# Substitutions in a nanobody modelled against the PhiH1 repressor

Target, the PhiH1 repressor from Halobacteriales: MRHSASWQNLWDDRILEIASLDDDGVVSVGDLSNHDLIRTSRSTVSRRCKKLAEHGLFRRVAEGVYVITDEGRGYLEGEYDVDQGIWLDQNQAEDGPTGPDAGTEEANGA

Starting binder, a 114-residue nanobody (VHH): QVQLQESGGGLVQAGGSLRLSCAASGSISEDAPMGWYRQAPGKQREFVAISLEGISAEAGSVKGRFTISRDNAKNTVYLQMNSLEPEDTAVYYCNVLEDDVYYWGQGTQVTVSA

Here is the predicted structure of the unmutated complex.
């Protein structure tokens, strides 16, 4: 189950899905704007891609060109909570901190 | 400082081929994204192709006709353009992203006559 954030709009999941199906995870704003499943303006597509990159689901690699991140794929599979910025399955280890929160960056991030 | 020099543009008939080259002077990382954009008169600049380490991608409008390749020993990226159409007429710009700075070439004119 995907854990959507309040900042998302209806095109975001379709954009991420299209990117995830590319062999290298690469999309461009131009190609997305011409995609059969994307029925909105090029300027809207551009804004959504920038928003996805701001939240770590895309990485911008050139003007108008993005690569889906591991976080973006995790979001699609219900494994990454983009609103909280955490991986859901990696924070529940049985041997987690029982005392002081040592190794905090490693223990909870990934 | 990075400077980019494009070459290989010109006039060609529809169905023809051209090969563009872009040589970077100065030091660039081998994994720095390098690519091609184009701008036709009265239109916005549009993505054509990108090369970054391990990945080559072309825009859907040119996929199957245009191929990007890269020679890191020469800091040069190439665009092989086959089956050219009048709609491909534009100024083609080389681009590199190095240390979060975009560098652009001056552009090379490609004109495809019917």

The site on the target is built mainly from strands, which carry Val26, Ser28, Arg59, Arg60, Val61, Ala62, Val65 and Val67. Loop residues Asp24 and Glu63 and helix residues Asp31 and Arg42 complete it. The nanobody initially meets this surface with its framework and two of its complementarity-determining regions, CDR2 and CDR3. Residues are numbered sequentially along each chain, without an antibody numbering scheme.

All structures and binding effects described here are computational predictions, and none was measured experimentally. Each design makes one substitution in the baseline, the best nanobody up to that point, and is compared with it.

## CDR2 and CDR3 at the target's strands

The first design, p.Leu52Phe in CDR2, is a far better predicted binder than the starting nanobody. Leucine rests against target Val61 alone, whereas phenylalanine also reaches Val26 and Val67. The broader ring probably covers more of this nonpolar patch and shields it from water. Elsewhere, binder Tyr102 gains packing against target Arg60 and a hydrogen bond to the Ala62 backbone. This design becomes the baseline.

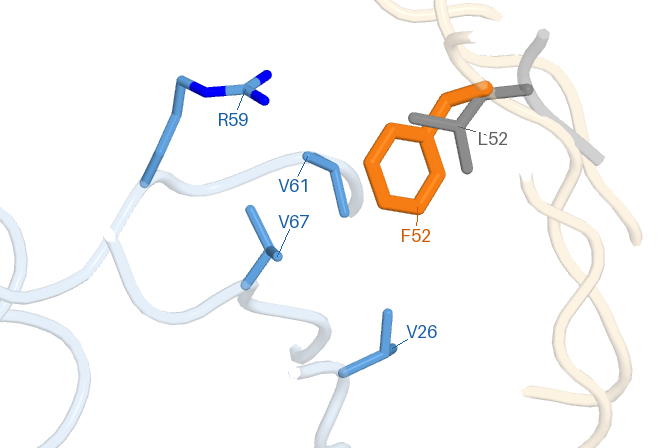
The p.Leu52Phe substitution beside target Val26, Arg59, Val61 and Val67, with the old side chain in gray, the new one in orange and target residues in blue. Dashes in these pictures mark polar contacts in a single prediction; the text goes by what most predictions agree on, which may be fewer bonds.

With p.Tyr102Trp in CDR3, the modelled interaction is essentially unchanged. Tryptophan keeps the packing against target Arg60, Ala62 and Glu63, but loses the tyrosine's hydrogen bonds to Arg60 and to the backbone of Ala62 and Glu63. A new hydrogen bond between binder Gln44 and target Arg42 may offset that loss. Tyr102 stays in the baseline.

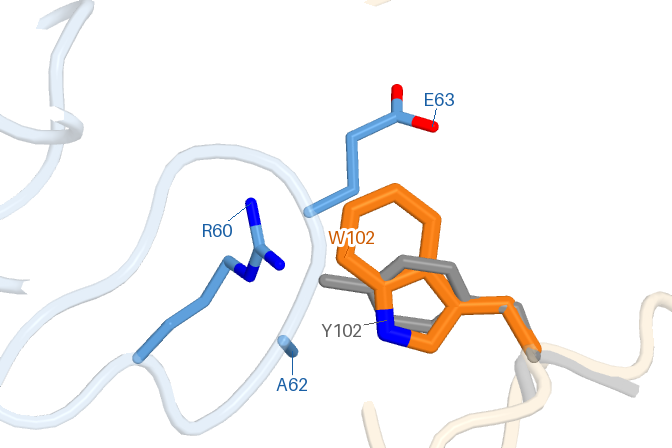
The p.Tyr102Trp substitution with target Arg60, Ala62 and Glu63.

Back in CDR2, p.Ala57Tyr gives neither a better nor a poorer predicted binder. Alanine touches target Val26, and tyrosine adds contact with Val27 and a hydrogen bond to Asp31. These additions bring no evident benefit, perhaps because the polar groups must give up bonds to water to pair with each other. Ala57 is retained.

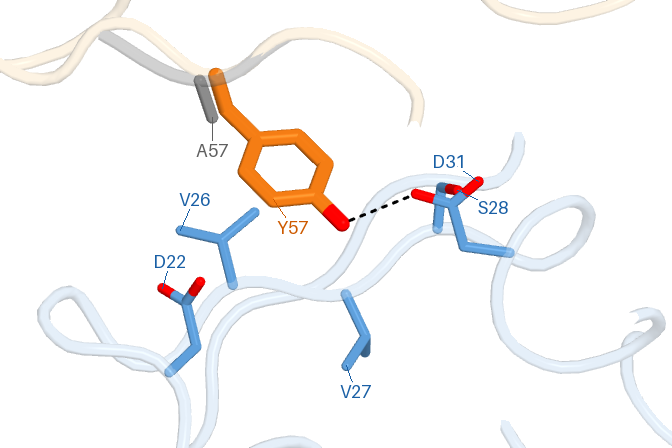
The p.Ala57Tyr substitution among target Asp22, Val26, Val27, Ser28 and Asp31.

The modelled interaction gets stronger with p.Leu97Phe in CDR3. Leucine meets only target Val61, while phenylalanine lies along Arg60, Val61 and Ala62. Binder Ala57 loses its contact with target Val26, and binder Tyr102 its hydrogen bond to the Ala62 backbone. Wider coverage of the strand may contribute to the gain, although this comparison does not establish the cause. Phe97 joins Phe52 in the baseline.

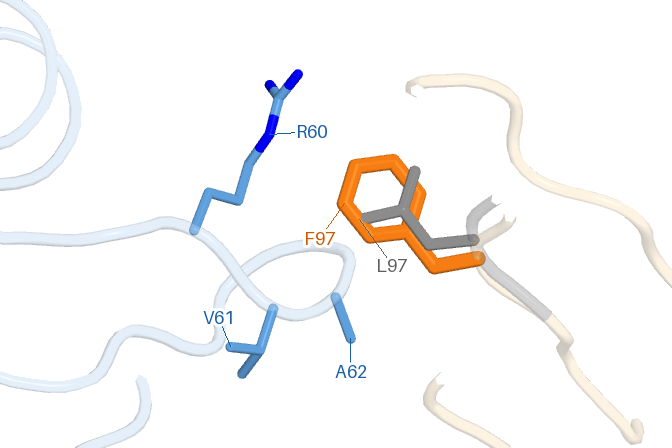
The p.Leu97Phe substitution next to target Arg60, Val61 and Ala62.

## CDR1 and CDR2 around the target's valines

The CDR2 substitution p.Ile55Arg yields a poorer predicted binder. Like isoleucine, arginine packs against target Asp24, and it adds a hydrogen bond to that residue's backbone. It also places a positive charge close to target Arg59. Repulsion plausibly outweighs both the new bond and the contacts regained elsewhere, by binder Phe52 with target Val67 and binder Ala57 with target Val26. The baseline keeps Ile55.

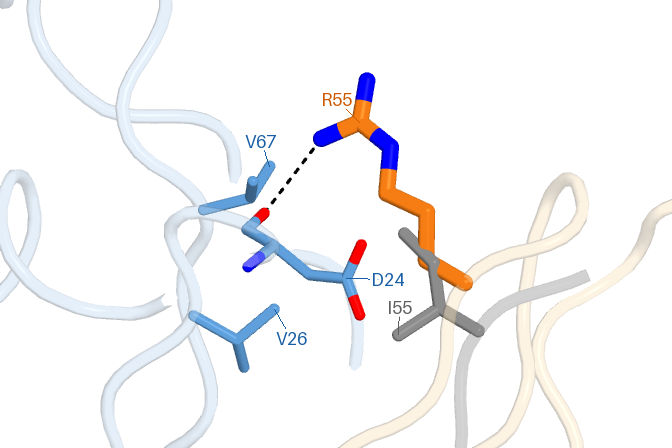
The p.Ile55Arg substitution with target Asp24, Val26 and Val67.

In CDR1, p.Pro33Trp makes the modelled interaction much weaker. Either residue touches target Val61, but the surrounding contacts change. Binder Ile50 loses target Val65, Phe97 loses Val61, and Tyr102 loses its hydrogen bond to the Glu63 backbone. Binder Lys63 gains a salt bridge to target Asp22, and Ala57 touches Val26 again, without making up the deficit. The bulky indole may disturb the fit of its neighbours, and removing proline may loosen the loop. Pro33 is kept.

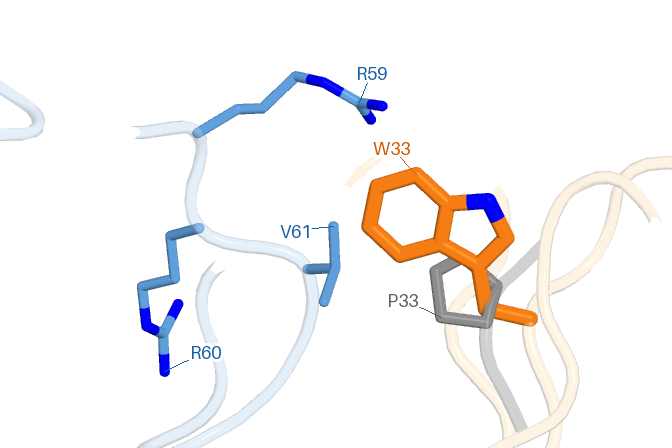
The p.Pro33Trp substitution beside target Arg59, Arg60 and Val61.

The design carrying p.Ile50Phe in CDR2 is a far poorer predicted binder. In the baseline, isoleucine nestles against target Val61 and Val65. With phenylalanine, the complex cannot be modelled reliably, so no new contacts can be assigned. Both side chains are hydrophobic, which suggests that size or shape matters in this space. The substitution is discarded.

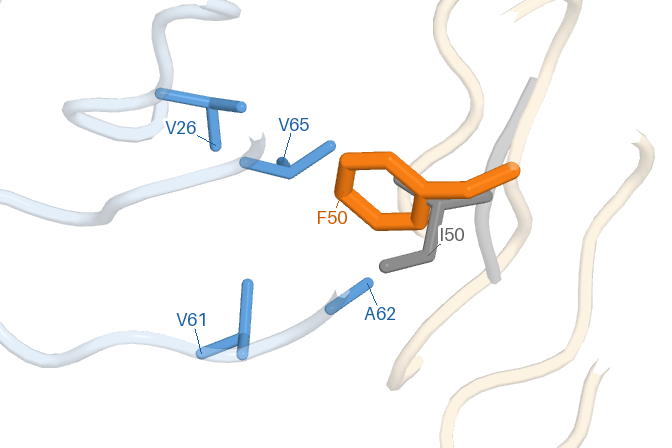
The p.Ile50Phe substitution with target Val26, Val61, Ala62 and Val65.

At the same position, p.Ile50Arg also leaves the modelled interaction far weaker. Again the nanobody has no dependable placement on the target. Arginine would put a long, charged side chain where isoleucine meets target Val61 and Val65, neither of which can compensate a charge. Both replacements are larger than isoleucine, consistent with a tight nonpolar space, and Ile50 remains.

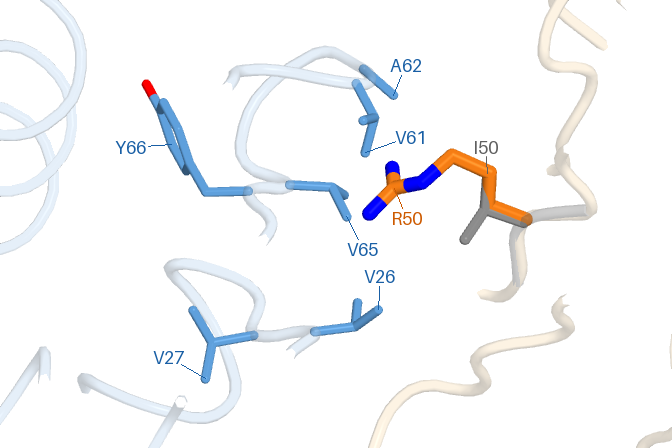
The p.Ile50Arg variant laid onto the earlier design's pose, with target Val26, Val27, Val61, Ala62, Val65 and Tyr66.

## CDR3 along target Arg60 to Glu63

Introducing p.Tyr102Asp produces a better predicted binder. The tyrosine's hydrogen bond to target Arg60 gives way to a salt bridge, while packing against Ala62 and Glu63 and the hydrogen bond to the Glu63 backbone persist. Since tryptophan brought no gain here, charge pairing seems more useful than aromatic bulk, even with the acidic Glu63 nearby. Asp102 enters the baseline alongside Phe52 and Phe97.

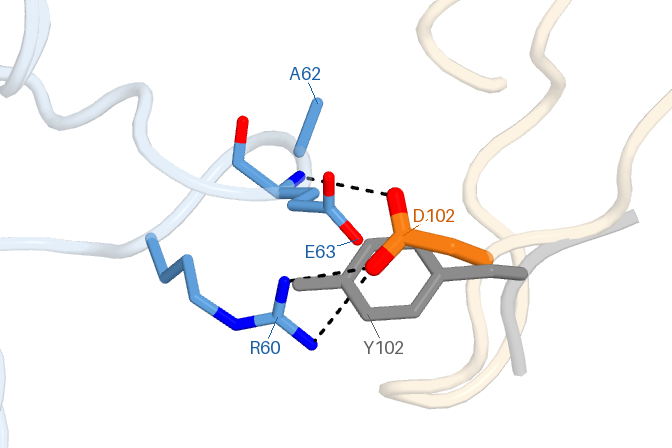
The p.Tyr102Asp substitution with target Arg60, Ala62 and Glu63.

Nearby, p.Asp100Glu has no appreciable effect on the modelled interaction. Both residues form a hydrogen bond to target Arg60 through their own backbone. Lengthening the acidic side chain adds no contact and preserves that bond, which probably accounts for the similar result. Asp100 stays.

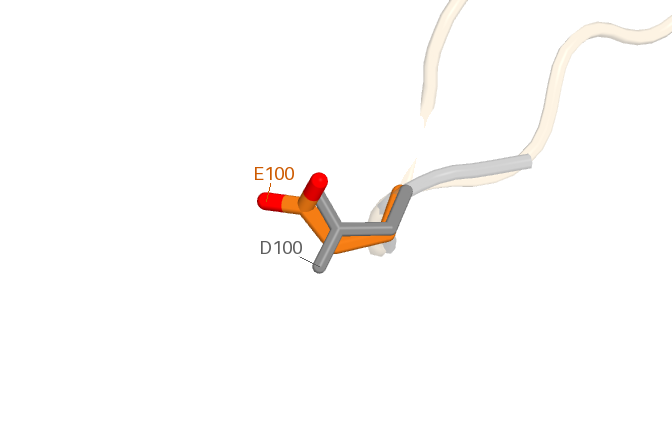
The p.Asp100Glu substitution, with no target residue close enough to be drawn.

## CDR2 and CDR3 positions at and beside the contact surface

The modelled interaction gets much weaker with p.Phe52Pro in CDR2. Baseline phenylalanine covers target Val26 and Val61, whereas the proline design gives no trustworthy bound arrangement. Proline has little reach, restricts the backbone and lacks an amide hydrogen, so lost packing and a distorted loop are both possible causes. Together with the leucine comparison, this points to the value of a large nonpolar side chain here. Phe52 is retained.

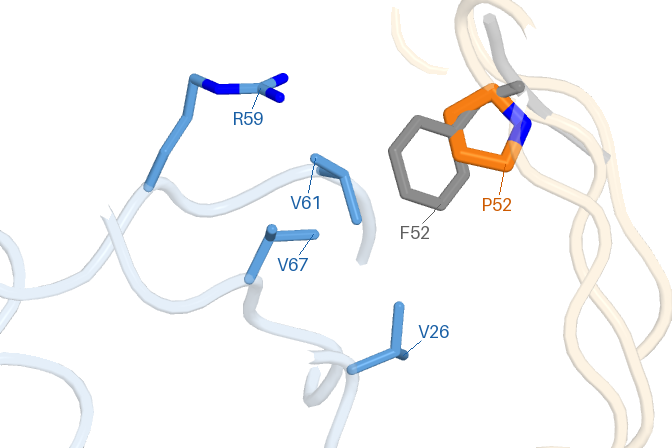
The p.Phe52Pro substitution beside target Val26, Arg59, Val61 and Val67.

Further along CDR2, p.Ser56Leu gives a predicted binder on a par with the baseline. Serine only grazes target Asp24, and leucine does no more. The added hydrophobic bulk apparently finds no surface to bury itself against, and the substitution is not carried forward.

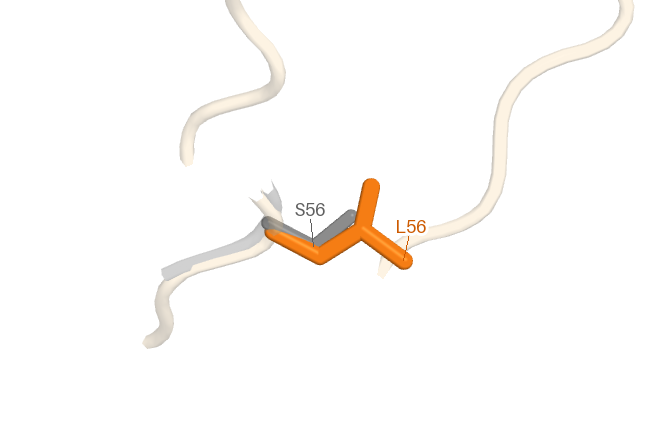
The p.Ser56Leu substitution, with no target residue near enough to show.

In CDR3, p.Val101Thr leaves the modelled interaction about as strong as before. Neither residue makes a persistent contact with the target. Threonine keeps valine's branched shape while replacing a methyl group with a hydroxyl, which likely matters little without a partner across the interface. Val101 remains.

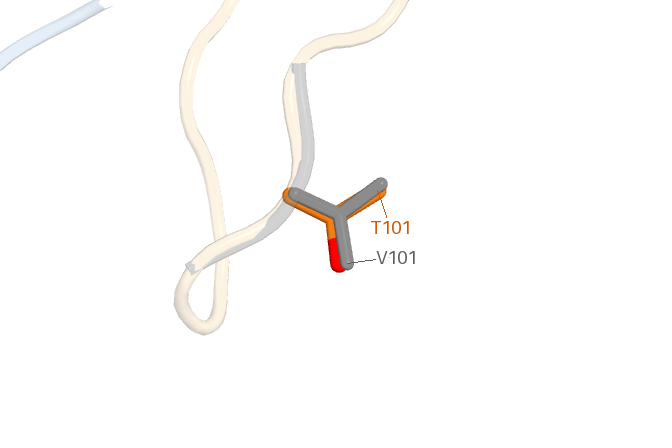
The p.Val101Thr substitution, with no target residue in drawing range.

Predicted binding also holds level with p.Ala57Ser in CDR2. Alanine makes only a glancing contact with target Val26 in this baseline, and serine packs against it more definitely. Neither serine nor the much larger tyrosine shifts the outcome, so position 57 appears tolerant. The baseline keeps alanine.

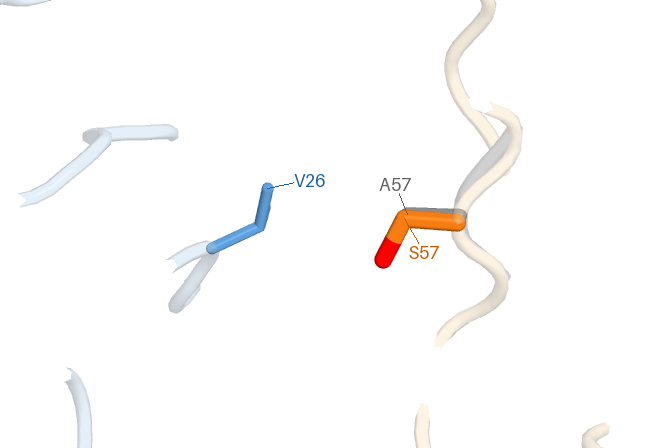
The p.Ala57Ser substitution next to target Val26.

## CDR3 facing target Arg60 to Ala62

The design with p.Phe97Asn is a comparable predicted binder to the baseline. Asparagine keeps the contact with target Ala62 but gives up the ring's packing on Arg60 and Val61. Meanwhile, binder Asp100 gains a salt bridge to target Arg60, which could provide some compensation. Phe97 stays in place.

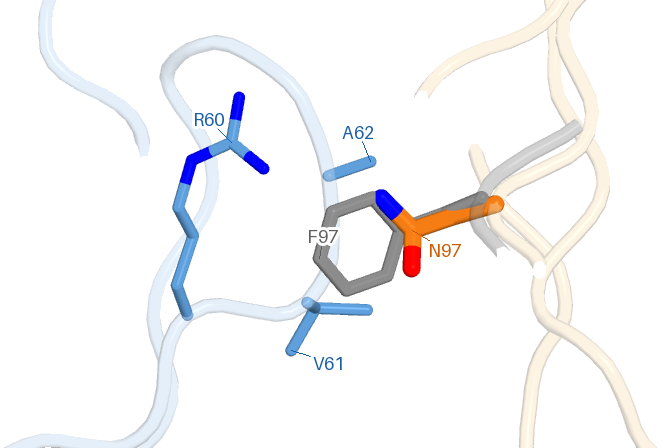
The p.Phe97Asn substitution with target Arg60, Val61 and Ala62.

Shortening the side chain further with p.Phe97Ala likewise causes no clear change in the modelled interaction. Alanine touches only target Ala62, and binder Asp102 loses its own packing on that residue. No compensating bond appears, so the contacts do not explain why phenylalanine outperformed leucine yet can be replaced by alanine. The ring may matter less once Asp102 is present, but that possibility is not tested directly. Phe97 is kept.

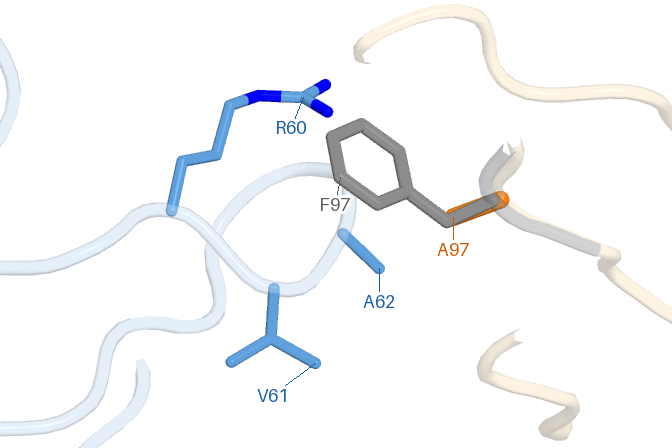
The p.Phe97Ala substitution beside target Arg60, Val61 and Ala62.

With p.Asp100Gly, the modelled interaction gets neither stronger nor weaker. Glycine has no side chain, yet its backbone still forms the hydrogen bond to target Arg60. Aspartate, glutamate and glycine all behave alike, suggesting that this position contributes through its main chain. The baseline is unchanged.

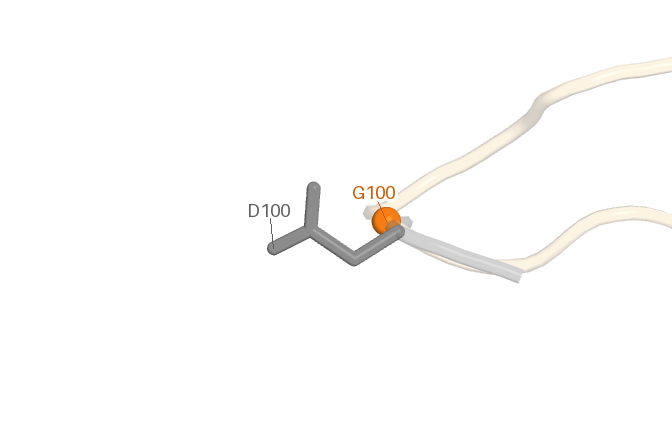
The p.Asp100Gly substitution, with no target residue close enough to appear.

## The complete interface

The best design combines p.Leu52Phe, p.Leu97Phe and p.Tyr102Asp. It is a far better predicted binder than the starting nanobody, and its interface is modelled with confidence.

Final sequence: QVQLQESGGGLVQAGGSLRLSCAASGSISEDAPMGWYRQAPGKQREFVAISFEGISAEAGSVKGRFTISRDNAKNTVYLQMNSLEPEDTAVYYCNVFEDDVDYWGQGTQVTVSA

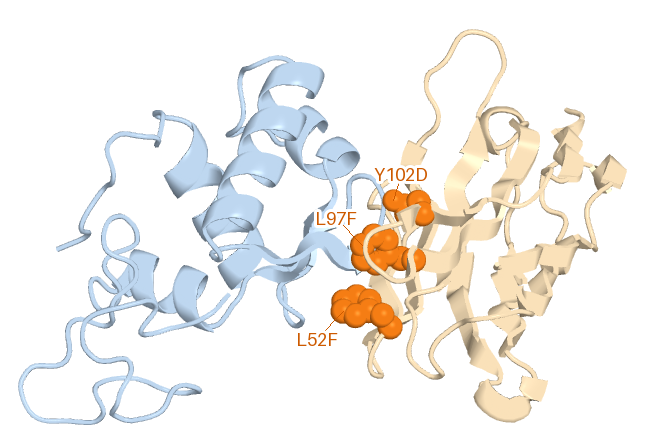
The whole final complex, with the target in pale blue, the binder in pale orange and side chains that differ from the start as orange spheres.

The predictions favor close-fitting nonpolar cover for the target's valines. Binder position 52 does best with an aromatic ring over Val26 and Val61, position 50 with compact, branched isoleucine against Val61 and Val65, and position 33 with proline beside Val61. Phenylalanine at 97 is preferred to leucine, although asparagine and alanine serve about as well in the final background.

Around this patch, the predictions favor complementary charge, most clearly binder Asp102 paired with target Arg60. The final model also has salt bridges from binder Glu53 to target Arg59 and from binder Arg45 to target Glu63. Among the other framework contacts, Tyr37 and Trp104 lie against target Glu63, Phe47 covers Ser28 and Val65, Gln44 hydrogen-bonds to Arg42, and the Gly60 backbone bonds to Asp31. These supporting residues were not varied, so their individual importance is unknown.

Binder positions 56, 57, 100 and 101 tolerate the substitutions tried but offer no predicted gain. The predictions favor avoiding bulky replacements at 33 and 50, proline at 52, and a positive charge at 55, where it would sit close to target Arg59.